# Fitting an antibody Fv to an acidic site on an Stc1 domain-containing protein

The site on this Stc1 domain-containing protein from Dikarya posed a mixed chemical problem: carboxylates, which are costly to strip of water, lay among aromatic side chains and exposed backbone. A binder had to cover the greasy parts without stranding the polar ones.

Target sequence: MADTAVAPVTSIELHEAMVCAEHREEICDMCNVDYRQENDEFFGFTPADRTALTIPALGGLKDGVWSCKKHTNTECTQCFNWKKQLNKLHKEAKKAGK

Starting Fv: VH: EVQLVQSGAEVKKPGESLKISCQAFGYDITRHGIEWIRQMPGQGLEWIGLIVPRFGEANYNENFKGQATLSADKSSSTAYLQWSSLKASDTAMYFCARKFLPERDPGKRSYWGQGTMVTVSS VL: DVVMTQTPLSLPVTPGEPASISCTSGQSLDYYGGNSALHWYLQKPGQSPKLLIYKASNRLSGVPDRFSGSGSGTDFTLKISRVEAEDVGVYFCSQYLQYPFTFGQGTKLEIK

Computed backbone of the complex, before any changes:
Amino acid sequence: MADTAVAPVTSIELHEAMVCAEHREEICDMCNVDYRQENDEFFGFTPADRTALTIPALGGLKDGVWSCKKHTNTECTQCFNWKKQLNKLHKEAKKAGK
Amino acid sequence: EVQLVQSGAEVKKPGESLKISCQAFGYDITRHGIEWIRQMPGQGLEWIGLIVPRFGEANYNENFKGQATLSADKSSSTAYLQWSSLKASDTAMYFCARKFLPERDPGKRSYWGQGTMVTVSS
Amino acid sequence: DVVMTQTPLSLPVTPGEPASISCTSGQSLDYYGGNSALHWYLQKPGQSPKLLIYKASNRLSGVPDRFSGSGSGTDFTLKISRVEAEDVGVYFCSQYLQYPFTFGQGTKLEIK
């Protein structure tokens, strides 16, 4: 390696949840990524084979922060409450024996 | 510069309790969990648990549940390991380490405290 | 608990020669995305452990490219292409697939 190469950006933080940069999905087959373990650990959960976070439709960027499309709000506590989703998804995974 | 600084060495008697601090510098403590690992003399590493300071939630090695308690104080950027009713077999070097999450650390660096030697003798 | 077994436990090496450390897990460490939940650490004399390799094969920043990690499933290898005096210490593999995270026994690399 003759110089310090910067790897292409493959992931972004969407209101603290890690998603693929191109498709904004937590699990993306096209990008061959799965961020569930990273997100579980960041939000204080034991890693589990749960279904992926549901990503809301996004509006525009304001100062590098995405708004939700439904409410046009960069601070939306309904659309970007990942911990609430994760609580539900972890309960579902436990019931399914995962 | 990111740095974890632990409290100093301690000499304890069996049955006493322990509280070790791990103060974080150079980053927002709510962005990463803190792991606790111990190393008994001449032996390998044992994972004690993980505290997530953002939410105050901890995950424990089942073998230490009921003995170890992890906590964090966000305002002082400090994580704590408490250990109840020490035994001579708890003599070890205790380390804190910032949990490595590669997608959330563009620098890709490993940060450990310097260690706290705890000697439990009668 | 996932048992991690390292071989060898003691590894005397002549400077400039290669070294190889094996790590075997009691269950597959593969998870989604083609990744393995396996780390390698080095603890130099008198120091805290430091992460060298994450996800079986990825070097952390500042780790020389003479270090390489490989493997998947249950079998992993750390190789040093040419050992230098600064490489002395104890090498640990660890799994981070499920709690409790567990470590191999350690491999003590020494200059002969």

All structures and binding effects here were computed, not measured. H: and L: mark the antibody's heavy and light chains, each numbered sequentially, and unprefixed residues belong to the target.

## H:Arg54His

Predicted affinity for H:Arg54His was unaltered. In CDR-H2, a salt bridge to Glu16 became a hydrogen bond and the packing remained, apparently an adequate exchange.

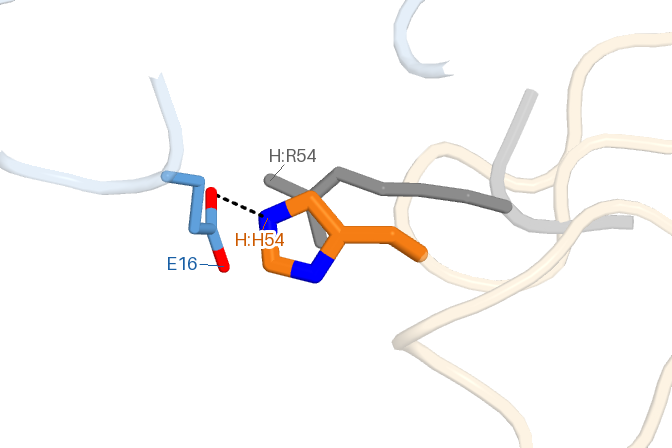
H:Arg54His beside Glu16, with the old side chain gray, the new one orange and the target blue. These views use one predicted model apiece and draw its polar contacts as dashes; the text goes by what most predictions agree on, which may be fewer bonds.

## H:Phe55Ile

H:Phe55Ile severely compromised predicted affinity. The CDR-H2 ring had rested against Phe43 and Lys83, whereas the mutant could not be placed reliably. A branched aliphatic side chain probably could not replace that broad, flat face.

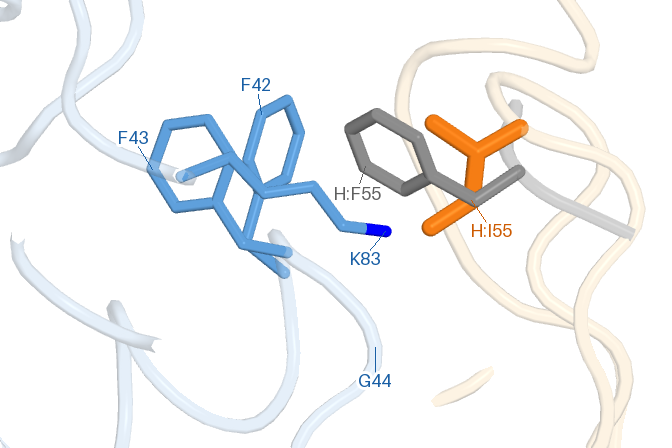
H:Phe55Ile with Phe42, Phe43, Gly44 and Lys83.

## H:Glu57Ser

With H:Glu57Ser, the binder was predicted to match the best design so far. Serine gave up the CDR-H2 salt bridge to Lys83 and only grazed Phe43 and Gly44, so that ion pair seemed dispensable.

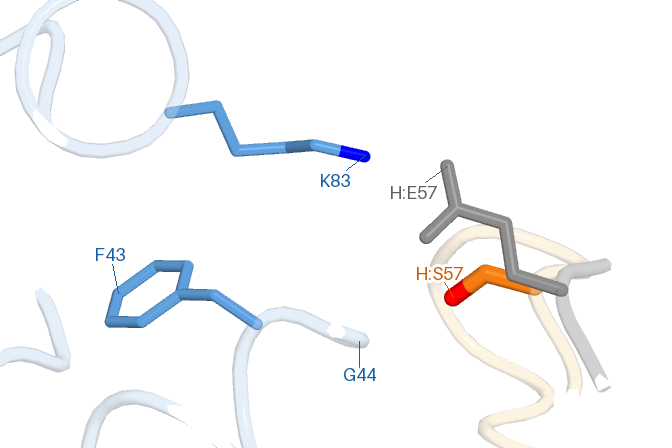
H:Glu57Ser near Phe43, Gly44 and Lys83.

## H:Arg54Lys

Swapping in H:Arg54Lys did not alter modelled binding. Lysine preserved the charge pairing with Glu16 and added packing on Phe42, to no evident benefit.

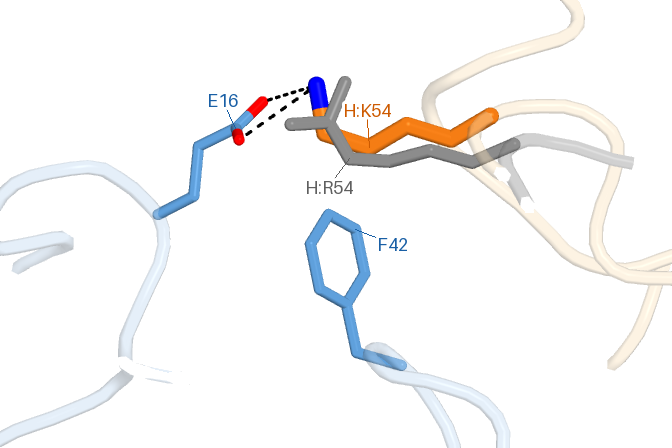
H:Arg54Lys with Glu16 and Phe42.

## H:Arg54Gln and L:Gly33Arg

Together, H:Arg54Gln and L:Gly33Arg did essentially nothing to predicted binding. Glutamine reduced the Glu16 interaction to a hydrogen bond, while arginine bridged to Asp29 from a CDR-L1 position that had lacked any steady contact. The effects may have cancelled, or both been small.

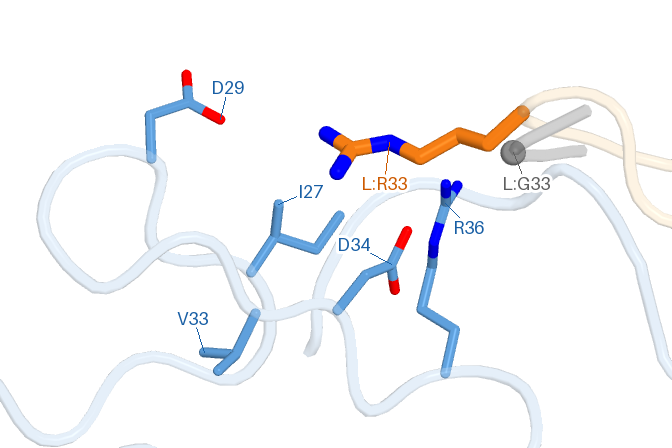
L:Gly33Arg near Asp29, Asp34 and Arg36, with the old binder laid onto the new pose.

## H:Glu103Asn

Computed affinity improved with H:Glu103Asn. This CDR-H3 residue kept its packing on Tyr35 and Glu38 and its backbone hydrogen bond to Glu38, while adding Met18 packing and another hydrogen bond to Glu38. A neutral amide plausibly eased the crowding of charges there. The mutant became the best design so far.

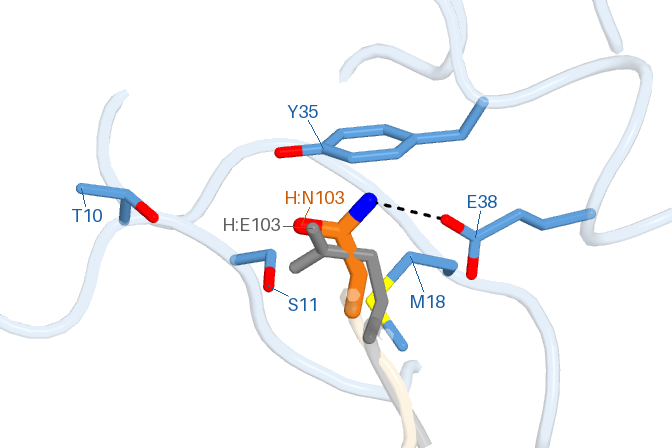
H:Glu103Asn among Ser11, Met18, Tyr35 and Glu38.

## H:Arg31Met and H:Asn103Gly

Combining H:Arg31Met and H:Asn103Gly gave a far weaker predicted affinity. Methionine, in CDR-H1, lost the Glu13 salt bridge and merely brushed the target. Glycine made backbone hydrogen bonds to Ser11 and Glu38 but surrendered the packing on Met18, Tyr35 and Glu38. Either loss could have been responsible.

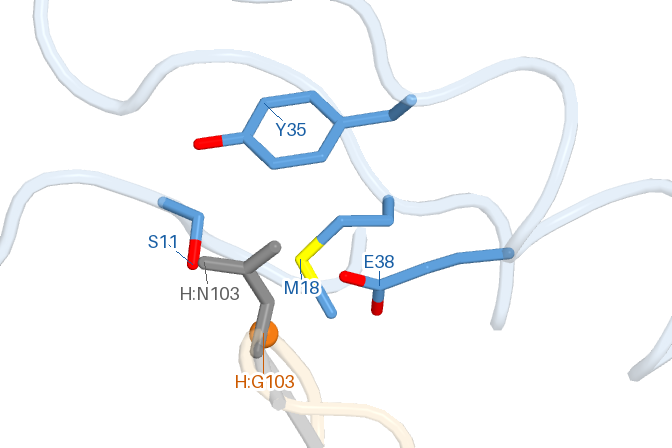
H:Asn103Gly with Ser11, Met18, Tyr35 and Glu38.

## L:Leu97Tyr

The L:Leu97Tyr mutant was expected to bind about as well as the best design so far. Leucine in CDR-L3 had skimmed Pro47, and tyrosine only skimmed Pro47 and Gln37, suggesting a position too peripheral to exploit a ring.

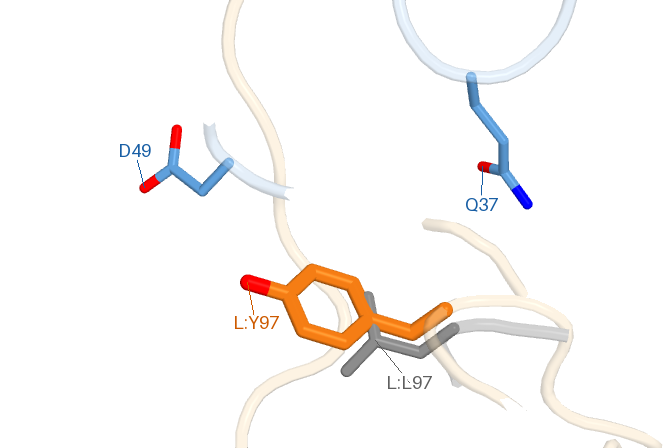
L:Leu97Tyr near Gln37 and Asp49.

## H:Arg54Ile

H:Arg54Ile left predicted binding unchanged. Isoleucine simply leaned on Glu16, with no salt bridge. Since histidine and lysine had also been tolerated, this position appeared to need neither charge nor hydrogen bonding.

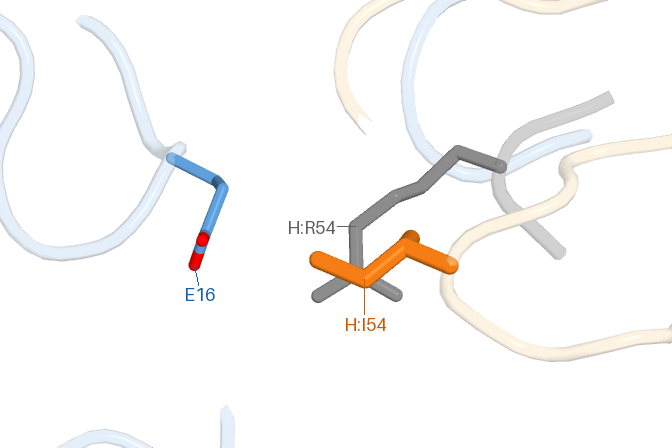
H:Arg54Ile beside Glu16.

## H:Asn59Tyr and H:Pro102Arg

Pairing H:Asn59Tyr with H:Pro102Arg sharply reduced predicted binding. The CDR-H2 asparagine had hydrogen-bonded to the Gly44 backbone, and the CDR-H3 proline had sat against Glu38. No dependable pose emerged for the mutant, so added bulk or lost loop rigidity remained guesses.

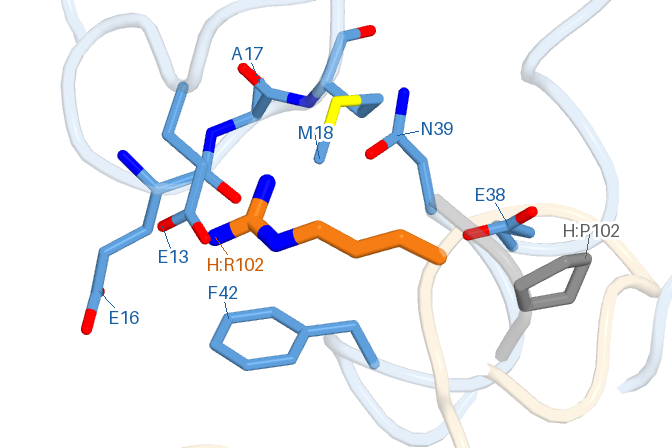
H:Pro102Arg near Glu13, Glu16, Glu38 and Phe42, with the mutant laid onto the earlier design's pose.

## H:Arg31Tyr

Modelled affinity for H:Arg31Tyr was compromised. Tyrosine hydrogen-bonded to Glu13 and packed against it and Phe42, but apparently these contacts did not repay the lost salt bridge.

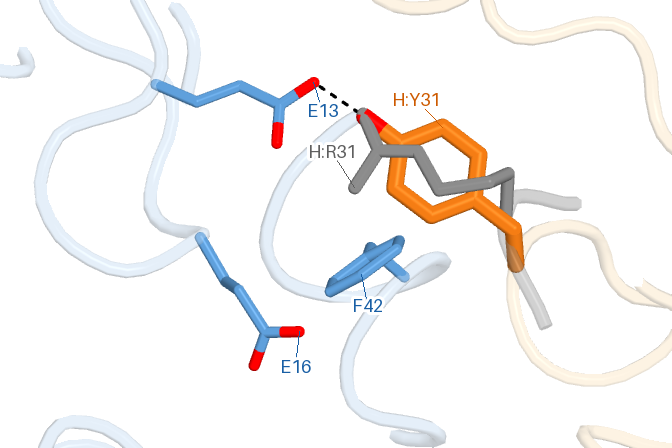
H:Arg31Tyr with Glu13, Glu16 and Phe42.

## H:Lys99Gln and H:Asn103Glu

Introducing H:Lys99Gln and H:Asn103Glu improved predicted affinity, and both were carried forward. In CDR-H3, glutamine traded the Glu41 salt bridge for a hydrogen bond to that residue's backbone. The restored glutamate kept the packing and backbone bond, lost asparagine's extra bond to Glu38 and reached Ser11. H:Arg104 also gained a salt bridge to Glu38.

Because H:103 had reverted, this mutant differed from the start only by H:Lys99Gln, which isolated that replacement as beneficial. Perhaps burying lysine had cost more in desolvation than its ion pair returned.

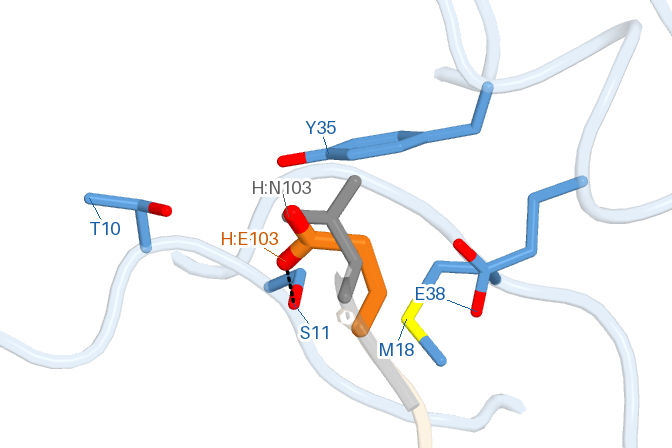
H:Asn103Glu among Ser11, Met18, Tyr35 and Glu38.

## H:Arg31Lys and H:Gln99Met

With H:Arg31Lys and H:Gln99Met, the binder was predicted to fall far below the best design so far. Lysine kept the positive charge yet lost the Glu13 salt bridge, hinting that arginine's reach mattered. Methionine packed on Glu41 but could not hydrogen-bond to its backbone. The two costs could not be separated.

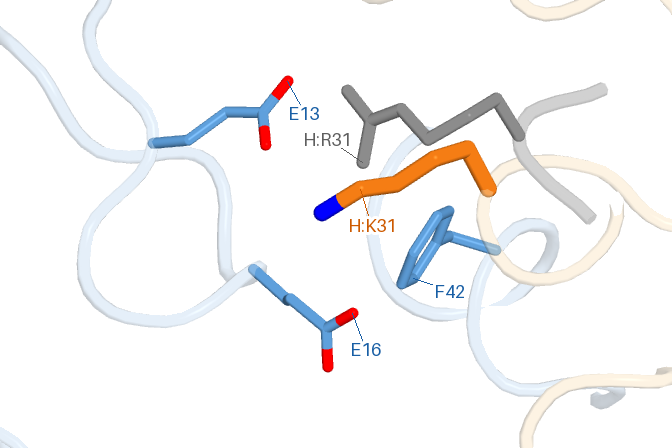
H:Arg31Lys near Glu13, Glu16 and Phe42.

## L:Tyr96Val

Swapping in L:Tyr96Val boosted computed binding, and it was kept. This CDR-L3 position retained its backbone hydrogen bond to Gln37 but stopped packing there, while L:Tyr99 gained a backbone hydrogen bond to Thr46. The smaller side chain may have let the loop settle, though the contacts did not clearly explain the gain.

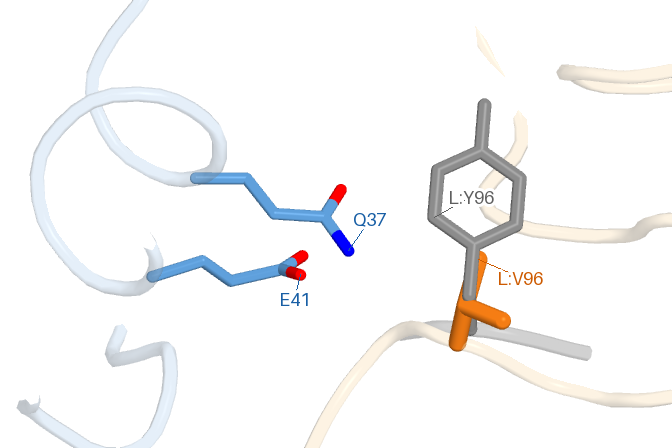
L:Tyr96Val with Gln37 and Glu41.

## H:Val52Leu and L:Phe101Tyr

H:Val52Leu with L:Phe101Tyr reduced predicted binding. The CDR-H2 valine had nestled against Gly44, whereas leucine only grazed the stretch from Glu41 to Gly44. In CDR-L3, tyrosine lost phenylalanine's faint contact with Glu41. Both replacements added bulk, and either might have disturbed the fit.

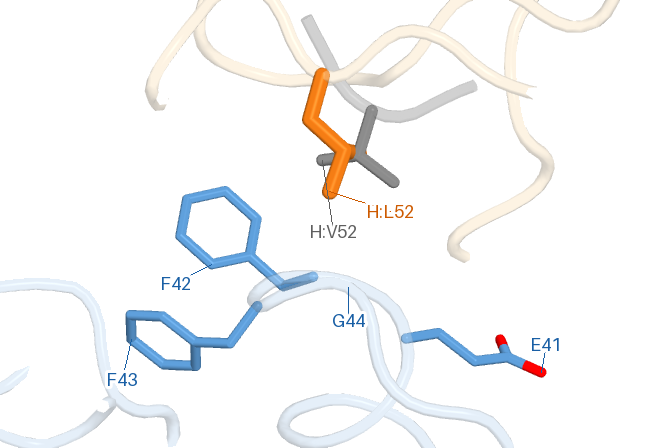
H:Val52Leu alongside Glu41, Phe42, Phe43 and Gly44.

## L:Tyr31Phe

Predicted affinity for L:Tyr31Phe was about the same. The CDR-L1 tyrosine had lightly touched Asp34 and Gln37, and phenylalanine was similarly loose near Arg36 and Gln37, so the hydroxyl seemed unimportant. The L:Tyr99 bond to Thr46 also vanished, suggesting that it contributed little.

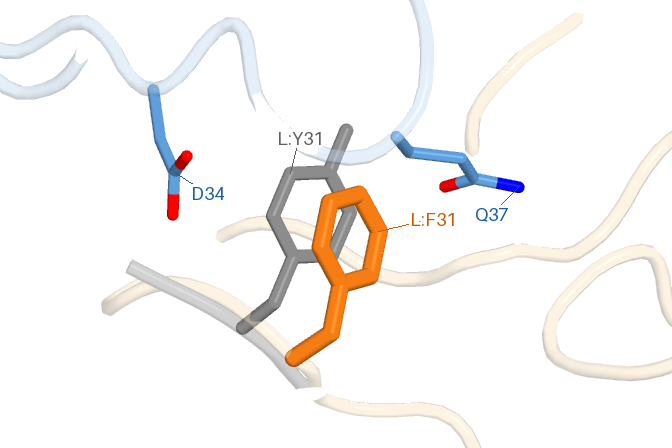
L:Tyr31Phe near Asp34 and Gln37.

## H:Arg104Val

H:Arg104Val gave a drastically lower predicted affinity. This CDR-H3 arginine had formed salt bridges with Glu13 and Glu38, hydrogen-bonded to Asn39 and the Glu16 backbone, and packed on Met18 and Phe42. Valine offered only packing on Met18 and Tyr35, presumably leaving the acidic cluster without its main partner.

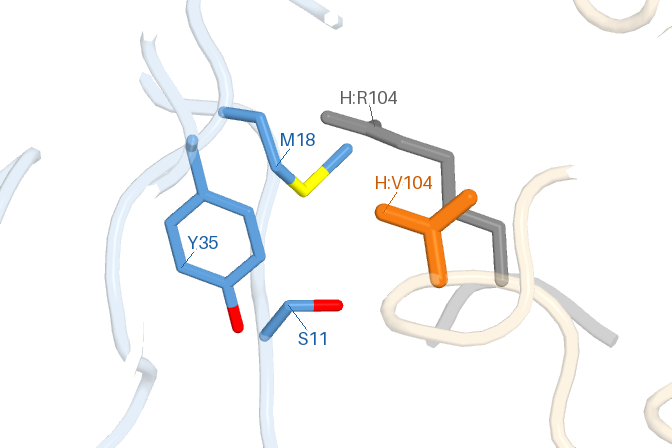
H:Arg104Val with Ser11, Met18 and Tyr35, with the old binder laid onto the new pose.

## The overall best design

The best design carried H:Lys99Gln and L:Tyr96Val. It was predicted to bind far better than the start, with a confidently modelled interface.

Final Fv: VH: EVQLVQSGAEVKKPGESLKISCQAFGYDITRHGIEWIRQMPGQGLEWIGLIVPRFGEANYNENFKGQATLSADKSSSTAYLQWSSLKASDTAMYFCARQFLPERDPGKRSYWGQGTMVTVSS VL: DVVMTQTPLSLPVTPGEPASISCTSGQSLDYYGGNSALHWYLQKPGQSPKLLIYKASNRLSGVPDRFSGSGSGTDFTLKISRVEAEDVGVYFCSQVLQYPFTFGQGTKLEIK

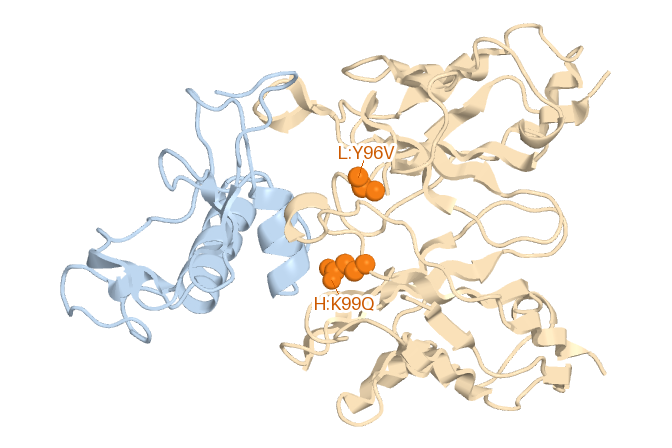
The final complex, with the target pale blue, the binder pale orange and side chains that differ from the start as orange spheres.

## What this target wants from a binder

The predictions favored arginine at H:104, reaching among Glu13, Glu38 and Asn39, arginine at H:31 for Glu13, and an aromatic ring at H:55 against Phe42, Phe43 and Lys83. They preferred glutamine to lysine at H:99, by the Glu41 backbone, and valine to tyrosine at L:96, by Gln37. Glutamate and asparagine at H:103 both covered Met18, Tyr35 and Glu38, with asparagine ahead while H:99 was lysine.

The models discouraged replacing those arginines or the ring. More tentatively, since the evidence came from paired replacements, they argued against glycine at H:103, methionine at H:99 and added bulk at H:52, H:59, H:102 or L:101. H:54, H:57, L:31 and L:97 tolerated what was tried. Salt bridges were therefore not equally valuable: those to Glu16 and Lys83 looked expendable, while the arginines facing Glu13 looked worth protecting.